# Shaping a minibinder against a PTS EIIA type-2 domain

The surface this binder covers has a floor of β-strands carrying a histidine, a largely hydrophobic helix along one side, and on the other a rim with charged side chains and a loop phenylalanine. It belongs to a PTS EIIA type-2 domain-containing protein from Coriobacteriales.

Target sequence: MGDFVKADDVFVNEHATSREEVLRFISEQAQAKGISNNADATYEAFMAREGMGETGMTDGFAVPHAKDASIVNAGVIVFKNDTTLDWPSFDEKPVDVAIALLVPDGEAGTTHIQLLSKTAVLLMKDEFKALVHGTDDKQKIADAINAGIEA

The binder has 79 residues in four helices.

Starting sequence: RGRILRAMYEEVRGEVEDGDEYLRRIERFIRRLEREIENDEERKQIAFIKFMFSILLYFKGDIEAFARVLREALLAVEQ

Backbone model:
């Protein structure tokens, strides 16, 4: 399965000014793509999760995530901003890349759990993080994610 | 330096028939790594692994375990 993430799921050179703006944009894209049937509800689900603790990781990456009834298909949306944003993070550094994970309110399938675990390993790799920071090529970013999951 | 990453890669790519069993396997793996921490870099890597594991627990709907593991991850990076 070489199409877990498509180039159209990757947004680069964006001009967001806050975490909230990023999550609003992602929620609207999720609705436009059929991942969600209600962008406002999906946004509220992201924000509810943000209230439970940090989603920023290390080196400018965050993994916002939402599980909600408004989400009708599992999905991943990648958002790369042109500047760093104030985003509560484990290393207390600002964030310029968000890799958002969206899952329906029903039980997450075993396949989704494994795909998320493989994504976690990928996010630990310095060379992957450097690739994402070093390119605005949506397809190259999508290919790197898909290749890392298949490996 | 790369031993945590390689170990995690091997752990996550195994066959999965049962999501609950998979999560228990990952948790046992994390507890093993904690006993074997060799330096600050590994401690931070394990904290990140716990963060990602909390996301899996969140998606499974186990909110109590999610909150506990997320808090563990945060405390681990503050050392």
């Amino acid at each position: 399965m070489g199409d877990f993430v498509k180039a159209d799921d990757v947004f680069v050179n964006e001009h967001a000014t806050s975490r909230e703006e990023v999550l609003r944009f992602i929620s609207e894209q999720a609705q436009a793509k059929g991942i969600s049937n209600n962008a406002d509800a999906t946004y509220e689900a992201f924000m509810a999760r943000e209230g439970m603790g940090e989603t920023g990781m290390t080196d400018g990456f965050a993994v916002p995530h939402a599980k909600d009834a408004s989400i009708v298909n599992a999905g991943v949306i990648v958002f790369k901003n042109d500047t760093t944003l104030d985003w509560p993070s484990f290393d207390e550094k600002p964030v310029d890349v968000a890799i958002a994970l969206l899952v329906p309110d029903g039980e997450a399938g075993t396949t989704h759990i494994q795909l998320l675990s493989k994504t976690a390993v990928l996010l630990m790799k310095d060379e992957f993080k450097a690739l994402v920071h070093g390119t605005d090529d949506k397809q190259k970013i999508a290919d790197a994610i898909n290749a890392g999951i298949e490996a | 330096r790369g031993r945590i990453l390689r170990a995690m890669y091997e752990e996550v790519r195994g066959e999965v028939e049962d999501g609950d069993e998979y999560l228990r396997r990952i948790e046992r793996f994390i507890r093993r790594l904690e006993r074997e921490i060799e330096n600050d870099e590994e401690r931070k890597q394990i904290a990140f692994i716990k963060f990602m594991f909390s996301i899996l627990l969140y998606f499974k709907g186990d909110i109590e375990a999610f909150a506990r593991v997320l808090r563990e991850a945060l405390l681990a990076v503050e050392q």

At the outset, binder helices 1 and 2 lie against the target helix spanning Ile113 to Met124. Helix 3 crosses the floor at the target's His65, and helix 4 follows the rim toward its Phe90. Each design applies one or more swaps to the reference, the best design so far. All structures here, and all gains, losses and ties, are computed estimates rather than measurements.

## 1. Y58W

With Y58W in helix 3, the design is predicted to bind worse. The binder's Tyr58 rests against the target's Arg49, His65, Ala66 and Lys67 and hydrogen-bonds to the Lys67 backbone. Tryptophan keeps Arg49 and His65 and adds the target's Met52, but gives up Ala66, Lys67 and the hydrogen bond, which may explain the loss.

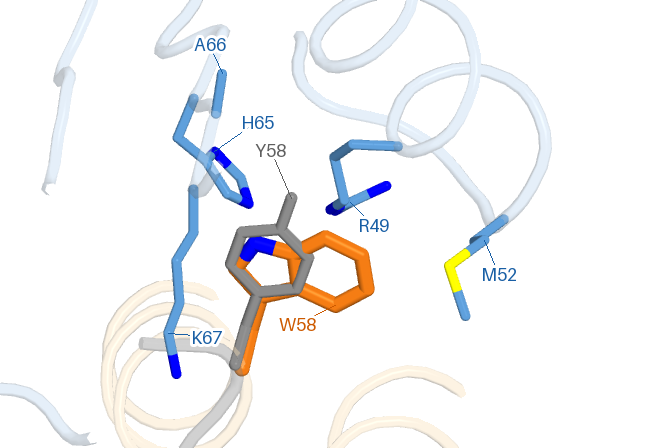
Y58W, with the old side chain gray, the new one orange, and target residues Arg49, Met52, His65, Ala66 and Lys67 blue. In every panel, a dashed line is a polar contact in that particular model; the description keeps to bonds found in a majority of the models.

## 2. L23K, I55L and L56F

Together, L23K, I55L and L56F make a design that is inferior by the score. Position 23, in helix 2, loses its faint contact with the target's Ile113. In helix 3, Leu55 picks up the target's Leu116, while the bulkier Phe56 lets go of it. The binder's Val12 also loses a backbone hydrogen bond to target Gln114. No one swap can be blamed from this comparison.

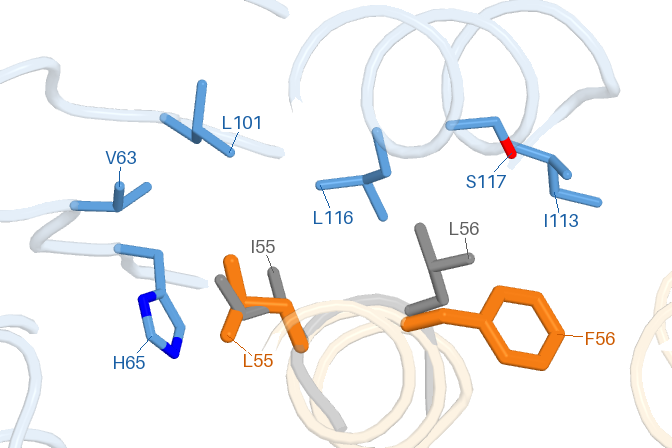
I55L and L56F beside the target's Val63, His65, Ile113 and Leu116.

## 3. L56H and F59N

The helix 3 pair L56H and F59N is predicted to bind worse. His56 still meets the target's Ile113 and Leu116 and adds a hydrogen bond to Ser117. Phe59 had nestled among the target's His65, Lys67, Leu101, Val103 and Leu116, whereas Asn59 retains only Val103 and a backbone hydrogen bond to Lys67. The new polar contact probably cannot repay the lost hydrophobic packing.

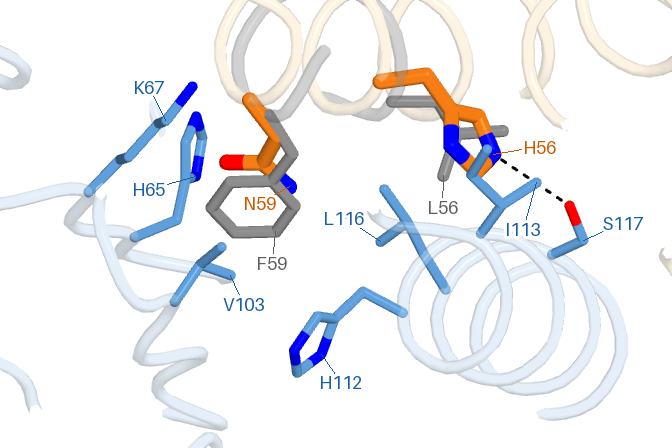
F59N and L56H near the target's Lys67, Val103, Ile113, Leu116 and Ser117.

## 4. F59M and A73Q

Combining F59M with A73Q is inferior by the score. Met59 preserves the nonpolar contacts with the target's Leu101, Val103 and Leu116, but no longer lies against His65 and Lys67 as the ring did. In helix 4, Gln73 still touches target Phe90, though the binder's nearby Leu70 loses it. Either site could be responsible.

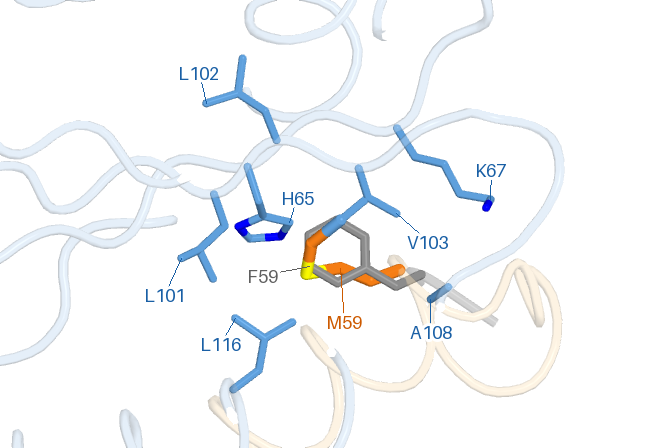
F59M among the target's His65, Lys67, Leu101, Val103 and Leu116.

## 5. I55L

On its own, I55L yields a design predicted to bind worse. Ile55 touches Val63 and His65 on the target's floor, while leucine reaches only His65. The binder's Phe51 also loses Val63. Since the two isomers are the same size, the likely issue is shape: moving the branch point changes how helix 3 settles on the strands.

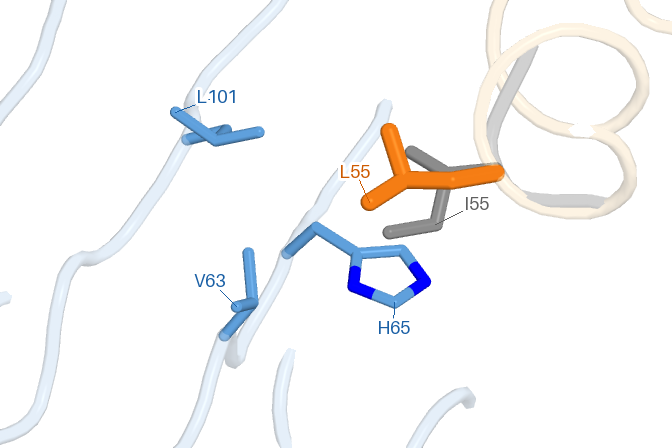
I55L with the target's Val63, His65 and Leu101.

## 6. K60R and R68S

K60R and R68S leave predicted binding about the same, and neither is kept. Arg60 trades lysine's salt bridge with target Glu107 for a hydrogen bond to the backbone of target Ala108, while staying against Ile113. That looks like an even exchange. Binder position 68 makes no lasting contact in either form.

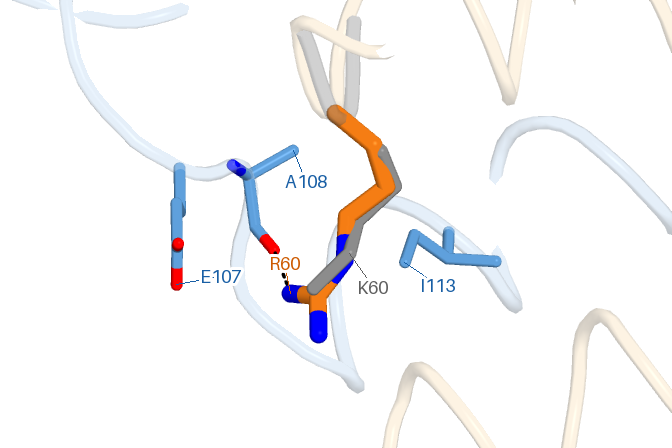
K60R next to the target's Glu107, Ala108 and Ile113.

## 7. I55L and A73S

Paired with A73S, I55L is inferior by the score. This time Leu55 holds both Val63 and His65 of the target, yet the binder's Phe51 again loses Val63. The more polar Ser73 only grazes target Phe90, and binder Leu70 parts from that ring. Because I55L is unfavorable alone, the serine's share is unclear.

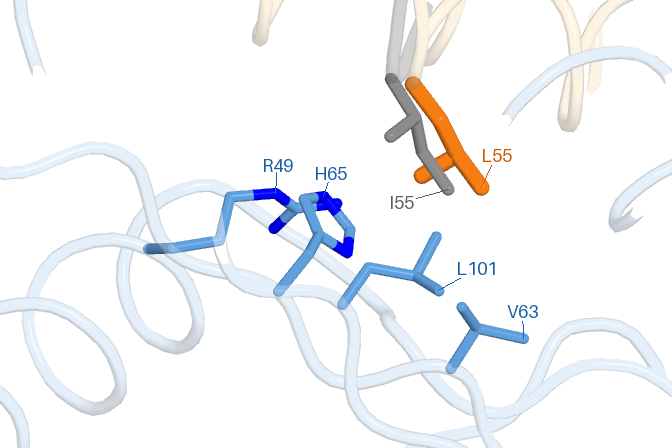
I55L alongside the target's Arg49, Val63, His65 and Leu101.

## 8. G19T and F59I

The design with G19T and F59I is roughly level by the score, so the starting sequence remains the reference. In helix 2, Thr19 replaces a backbone hydrogen bond to target Thr110 with packing against Thr110 and Ile113. Ile59 keeps the target's Val103 and Leu116 and the backbone bond to Lys67, but loses His65 and Leu101. Isoleucine may be adequate here, or threonine may offset its cost.

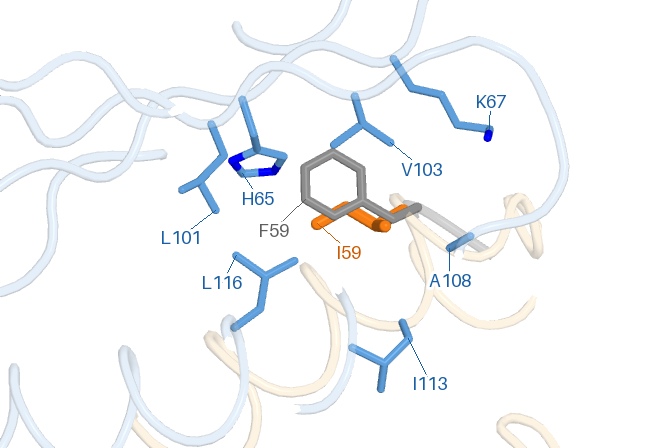
F59I amid the target's His65, Lys67, Leu101, Val103 and Leu116.

## 9. E78R

The single swap E78R gives a design predicted to bind better, which becomes the reference. Glu78, at the end of helix 4, has no stable partner. Arginine forms salt bridges with the target's Glu54 and Glu92 and hydrogen-bonds to the backbone of its Ser89 and Phe90. The gain plausibly comes from putting a long, positive hydrogen-bond donor beside acidic loops that would tend to repel glutamate.

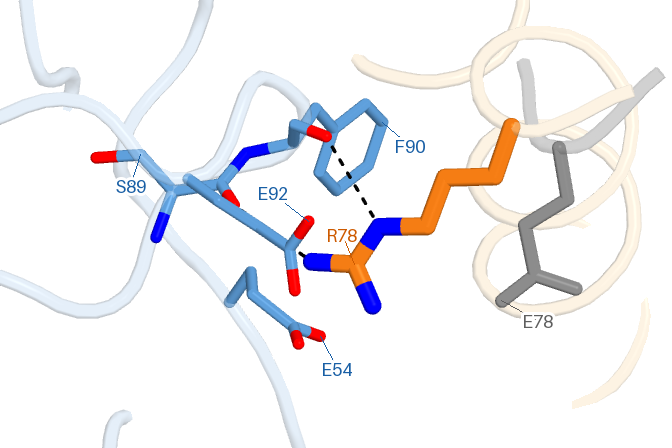
E78R with the target's Glu54, Ser89, Phe90 and Glu92.

## 10. Y22F and Y58W

Adding Y22F and Y58W is superior by the score, and both swaps carry forward. Phe22, in helix 2, stays against the target's Ile113 and Ser117 but lacks the hydroxyl that bonded to the serine. In the reference from design 9, Tyr58 touches only the target's Arg49, Met52 and His65, and tryptophan extends this to Ala66 and Lys67.

In design 1, the same swap lost those two contacts. Its value seems to depend on the surrounding sequence, although Y22F could also account for the gain.

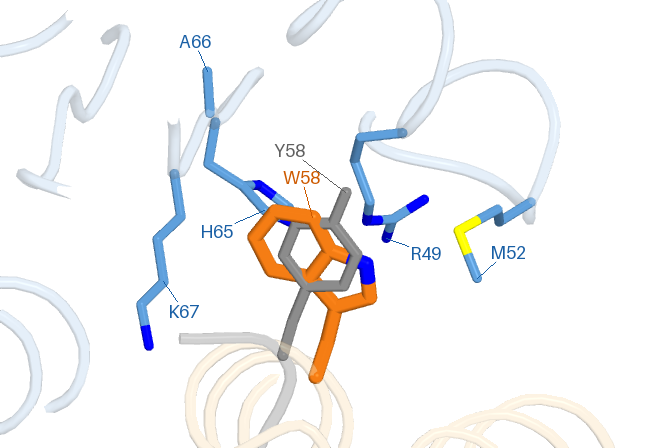
Y58W against the target's Arg49, Met52, His65, Ala66 and Lys67.

## 11. F59A

After F59A, the binder is predicted to bind worse. Alanine keeps the hydrogen bond to target Lys67, which needs only the binder's backbone, and still touches target His112. The ring's packing against His65, Lys67 and Val103 disappears. This isolated swap suggests that a methyl group leaves too much of the pocket empty.

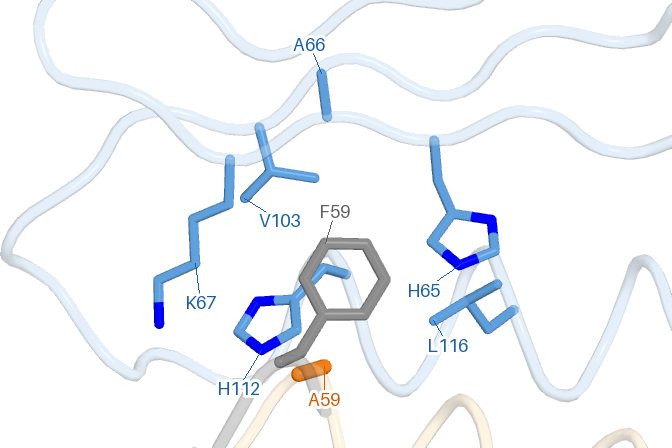
F59A near the target's His65, Lys67, Val103 and His112.

## 12. M8F, I26L and I55D

With M8F, I26L and I55D, the design is predicted to bind better, and all three enter the reference. In helix 1, Met8 touches only target Met124, while Phe8 also covers Ala120 and Val121. Position 26 has no persistent target contact before or after.

Asp55 gives up packing against target Leu116 but forms a salt bridge with the target's Arg49 and a hydrogen bond to its His65. Placing a charge within an interface is usually costly, and these partners probably compensate. The credit cannot be divided among the three swaps.

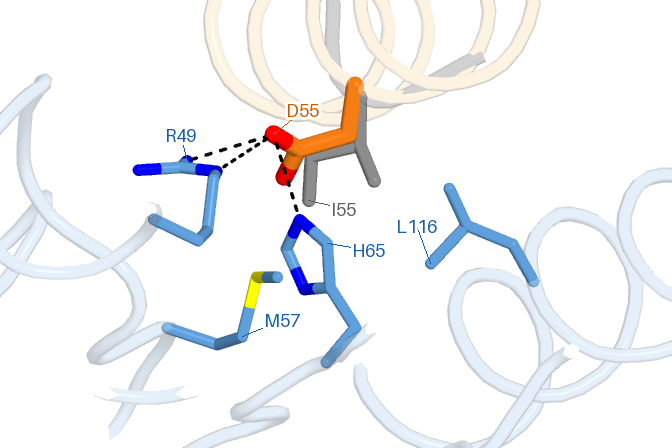
I55D beside the target's Arg49, Met57, His65 and Leu116.

## 13. L5V, A47L and L56F

The trio L5V, A47L and L56F is far inferior by the score. The binder sits differently on the target. Val5 loses the target's Met124 and Lys125, and Phe56 loses Ile113 and Leu116, while Leu47 keeps target Phe90 and adds Asp91. The two original leucines may help seat the binder along the target helix, but their lost contacts could be either cause or consequence of the move.

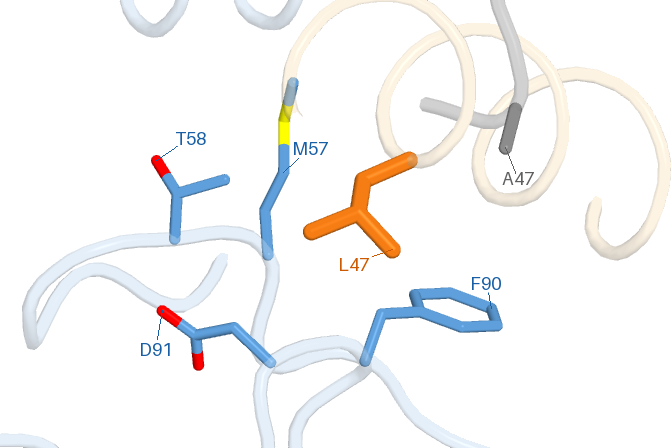
A47L with the target's Met57, Thr58, Phe90 and Asp91.

## 14. F8W

F8W alone produces a design predicted to bind far worse. Trp8 keeps the target's Ala120 and Val121 and gains a hydrogen bond to the Ser117 backbone, but leaves Met124. In the following binder loop, Gly14 loses its hydrogen bonds to target Lys118 and Ala151, and Val16 loses target Ile113. The larger ring appears to displace that loop, costing more than one new bond returns.

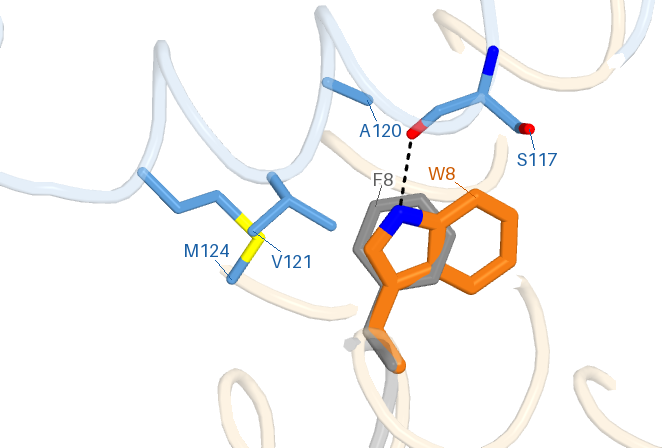
F8W facing the target's Ser117, Ala120, Val121 and Met124.

## 15. W58N and R78Y

Making W58N and R78Y together leaves the design far inferior by the score. Of tryptophan's broad contact patch, little Asn58 retains only the target's Met52. Uncharged Tyr78 cannot form the salt bridges to target Glu54 and Glu92 and finds no lasting substitute. The binder also shifts to a different placement, as might follow from weakening two anchors at once.

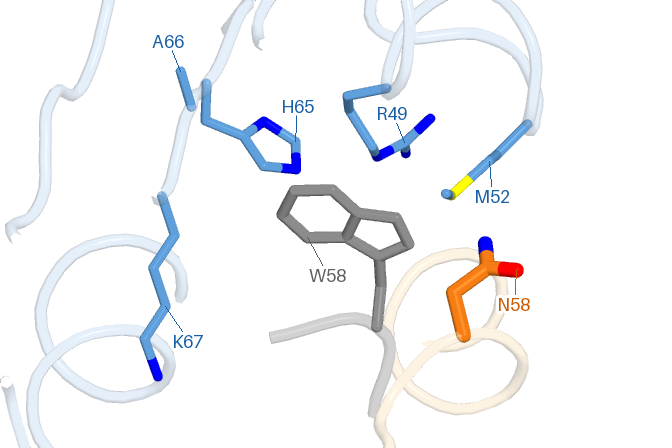
W58N near the target's Arg49, Met52, His65, Ala66 and Lys67.

## 16. D55L and L56A

A design carrying D55L and L56A is predicted to bind worse. Leu55 lies against the target's His65 and Leu116 but can make neither the salt bridge to Arg49 nor the hydrogen bond to His65. Ala56 scarcely reaches target Ile113 and Leu116. Both the missing polar pairing and the thinner packing may contribute.

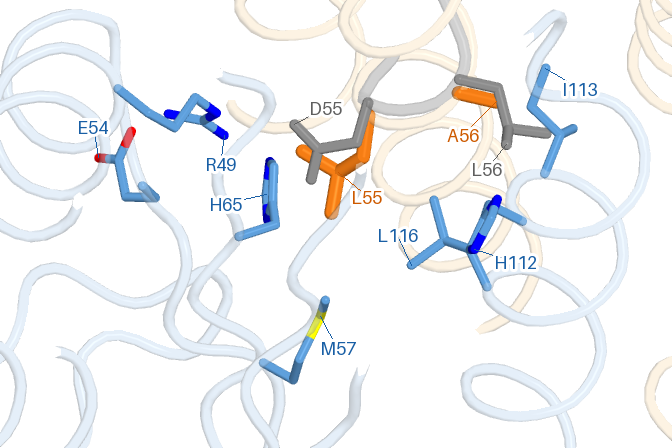
D55L and L56A among the target's Arg49, His65, Ile113 and Leu116.

## 17. F51W

The helix 3 swap F51W is inferior by the score. Trp51 keeps the target's Met57 and Phe90, adds Thr55, and exchanges packing against Glu54 for a hydrogen bond to its backbone. These contacts look no poorer, and they do not explain the result.

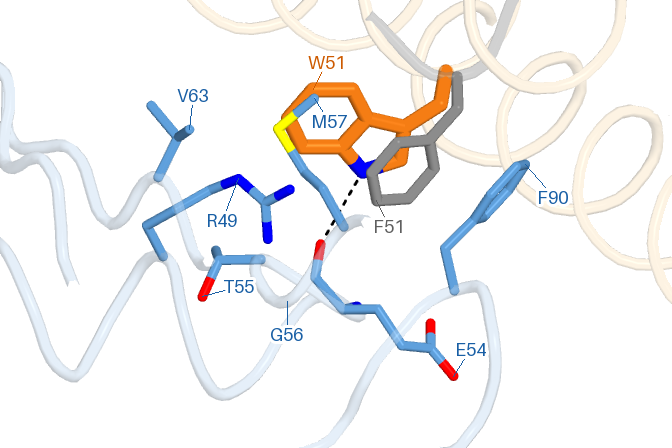
F51W next to the target's Glu54, Thr55, Met57 and Phe90.

## 18. F59D and L70Y

With F59D and L70Y, the design is predicted to bind far worse. Asp59 hydrogen-bonds to target His65 but abandons Lys67, Val103 and Leu116, and the binder's Asp55 loses its own bond to His65. In helix 4, Tyr70 gains hydrogen bonds to target Glu54. A second carboxylate near Asp55, in a partly hydrophobic pocket, is the likelier culprit, though it is not tested alone.

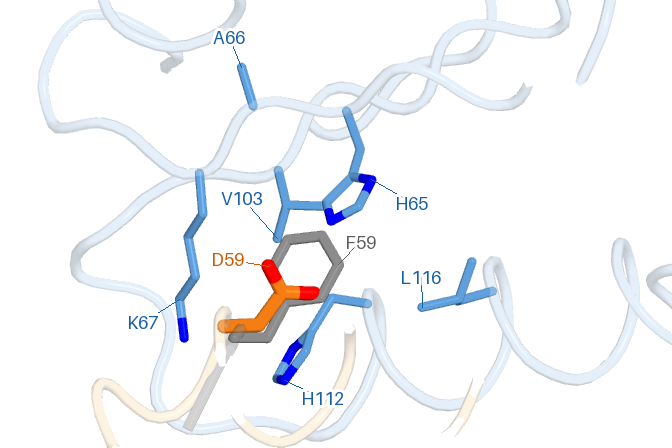
F59D amid the target's His65, Lys67, Val103, His112 and Leu116.

## 19. R13Y, D55Y and A73F

The combination of R13Y, D55Y and A73F is far inferior by the score. Tyr55 loses the salt bridge to target Arg49 and hydrogen-bonds to His112 instead of His65. Binder position 73 moves from the edge of target Phe90 to Ala120, Val121 and Met124, so the binder has docked differently. Loop residue 13 loses contacts that were already marginal. The added aromatic bulk may not fit the earlier arrangement.

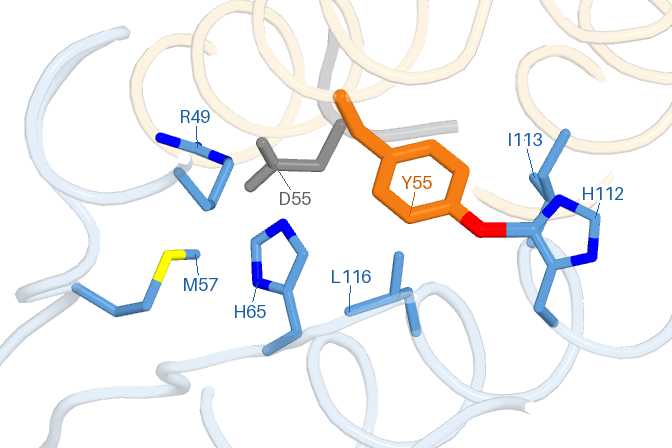
D55Y with the target's Arg49, His65, His112, Ile113 and Leu116.

## The final design

Design 12 is the best overall and is predicted to bind far better than the start. It carries M8F, Y22F, I26L, I55D, Y58W and E78R, and its interface is modelled with confidence.

Final sequence: RGRILRAFYEEVRGEVEDGDEFLRRLERFIRRLEREIENDEERKQIAFIKFMFSDLLWFKGDIEAFARVLREALLAVRQ

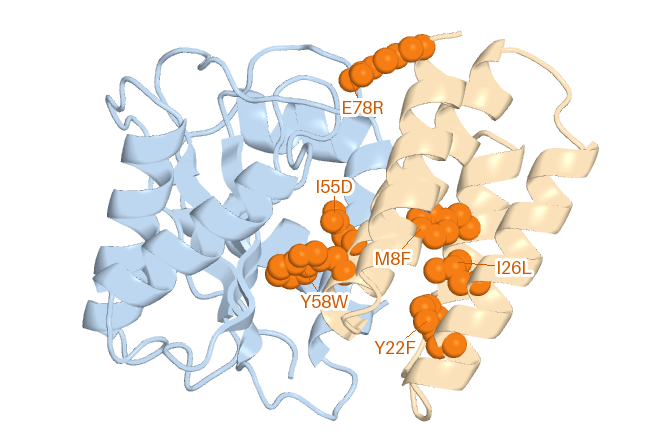
The final complex, with the target pale blue, the binder pale orange, and side chains that differ from the start as orange spheres.

## What this target wants

The predictions favor a mostly hydrophobic face with charges placed beside specific partners. The clearest case is binder Arg78, between the target's Glu54 and Glu92. Binder Asp55, paired with target Arg49 and His65, also appears favored, although it is only ever gained or lost alongside other swaps.

Helix 3 carries the center of the interface. The models favor Phe59 by the target's His65 and Val103, with isoleucine tolerated in one combination, and a large aromatic at 58, where the choice of tyrosine or tryptophan seems to depend on context. Binder Phe48 and Phe51 cover target Met57 and Phe90, while binder Leu5, Phe8 and Leu56 line the target's hydrophobic helix.

The predictions argue against tryptophan at 8 or 51, leucine at 55 and alanine at 59. Less directly, they discourage polar residues at 59 and replacing Leu56. They do not reward an extra hydrogen bond when it comes at the expense of the surrounding fit.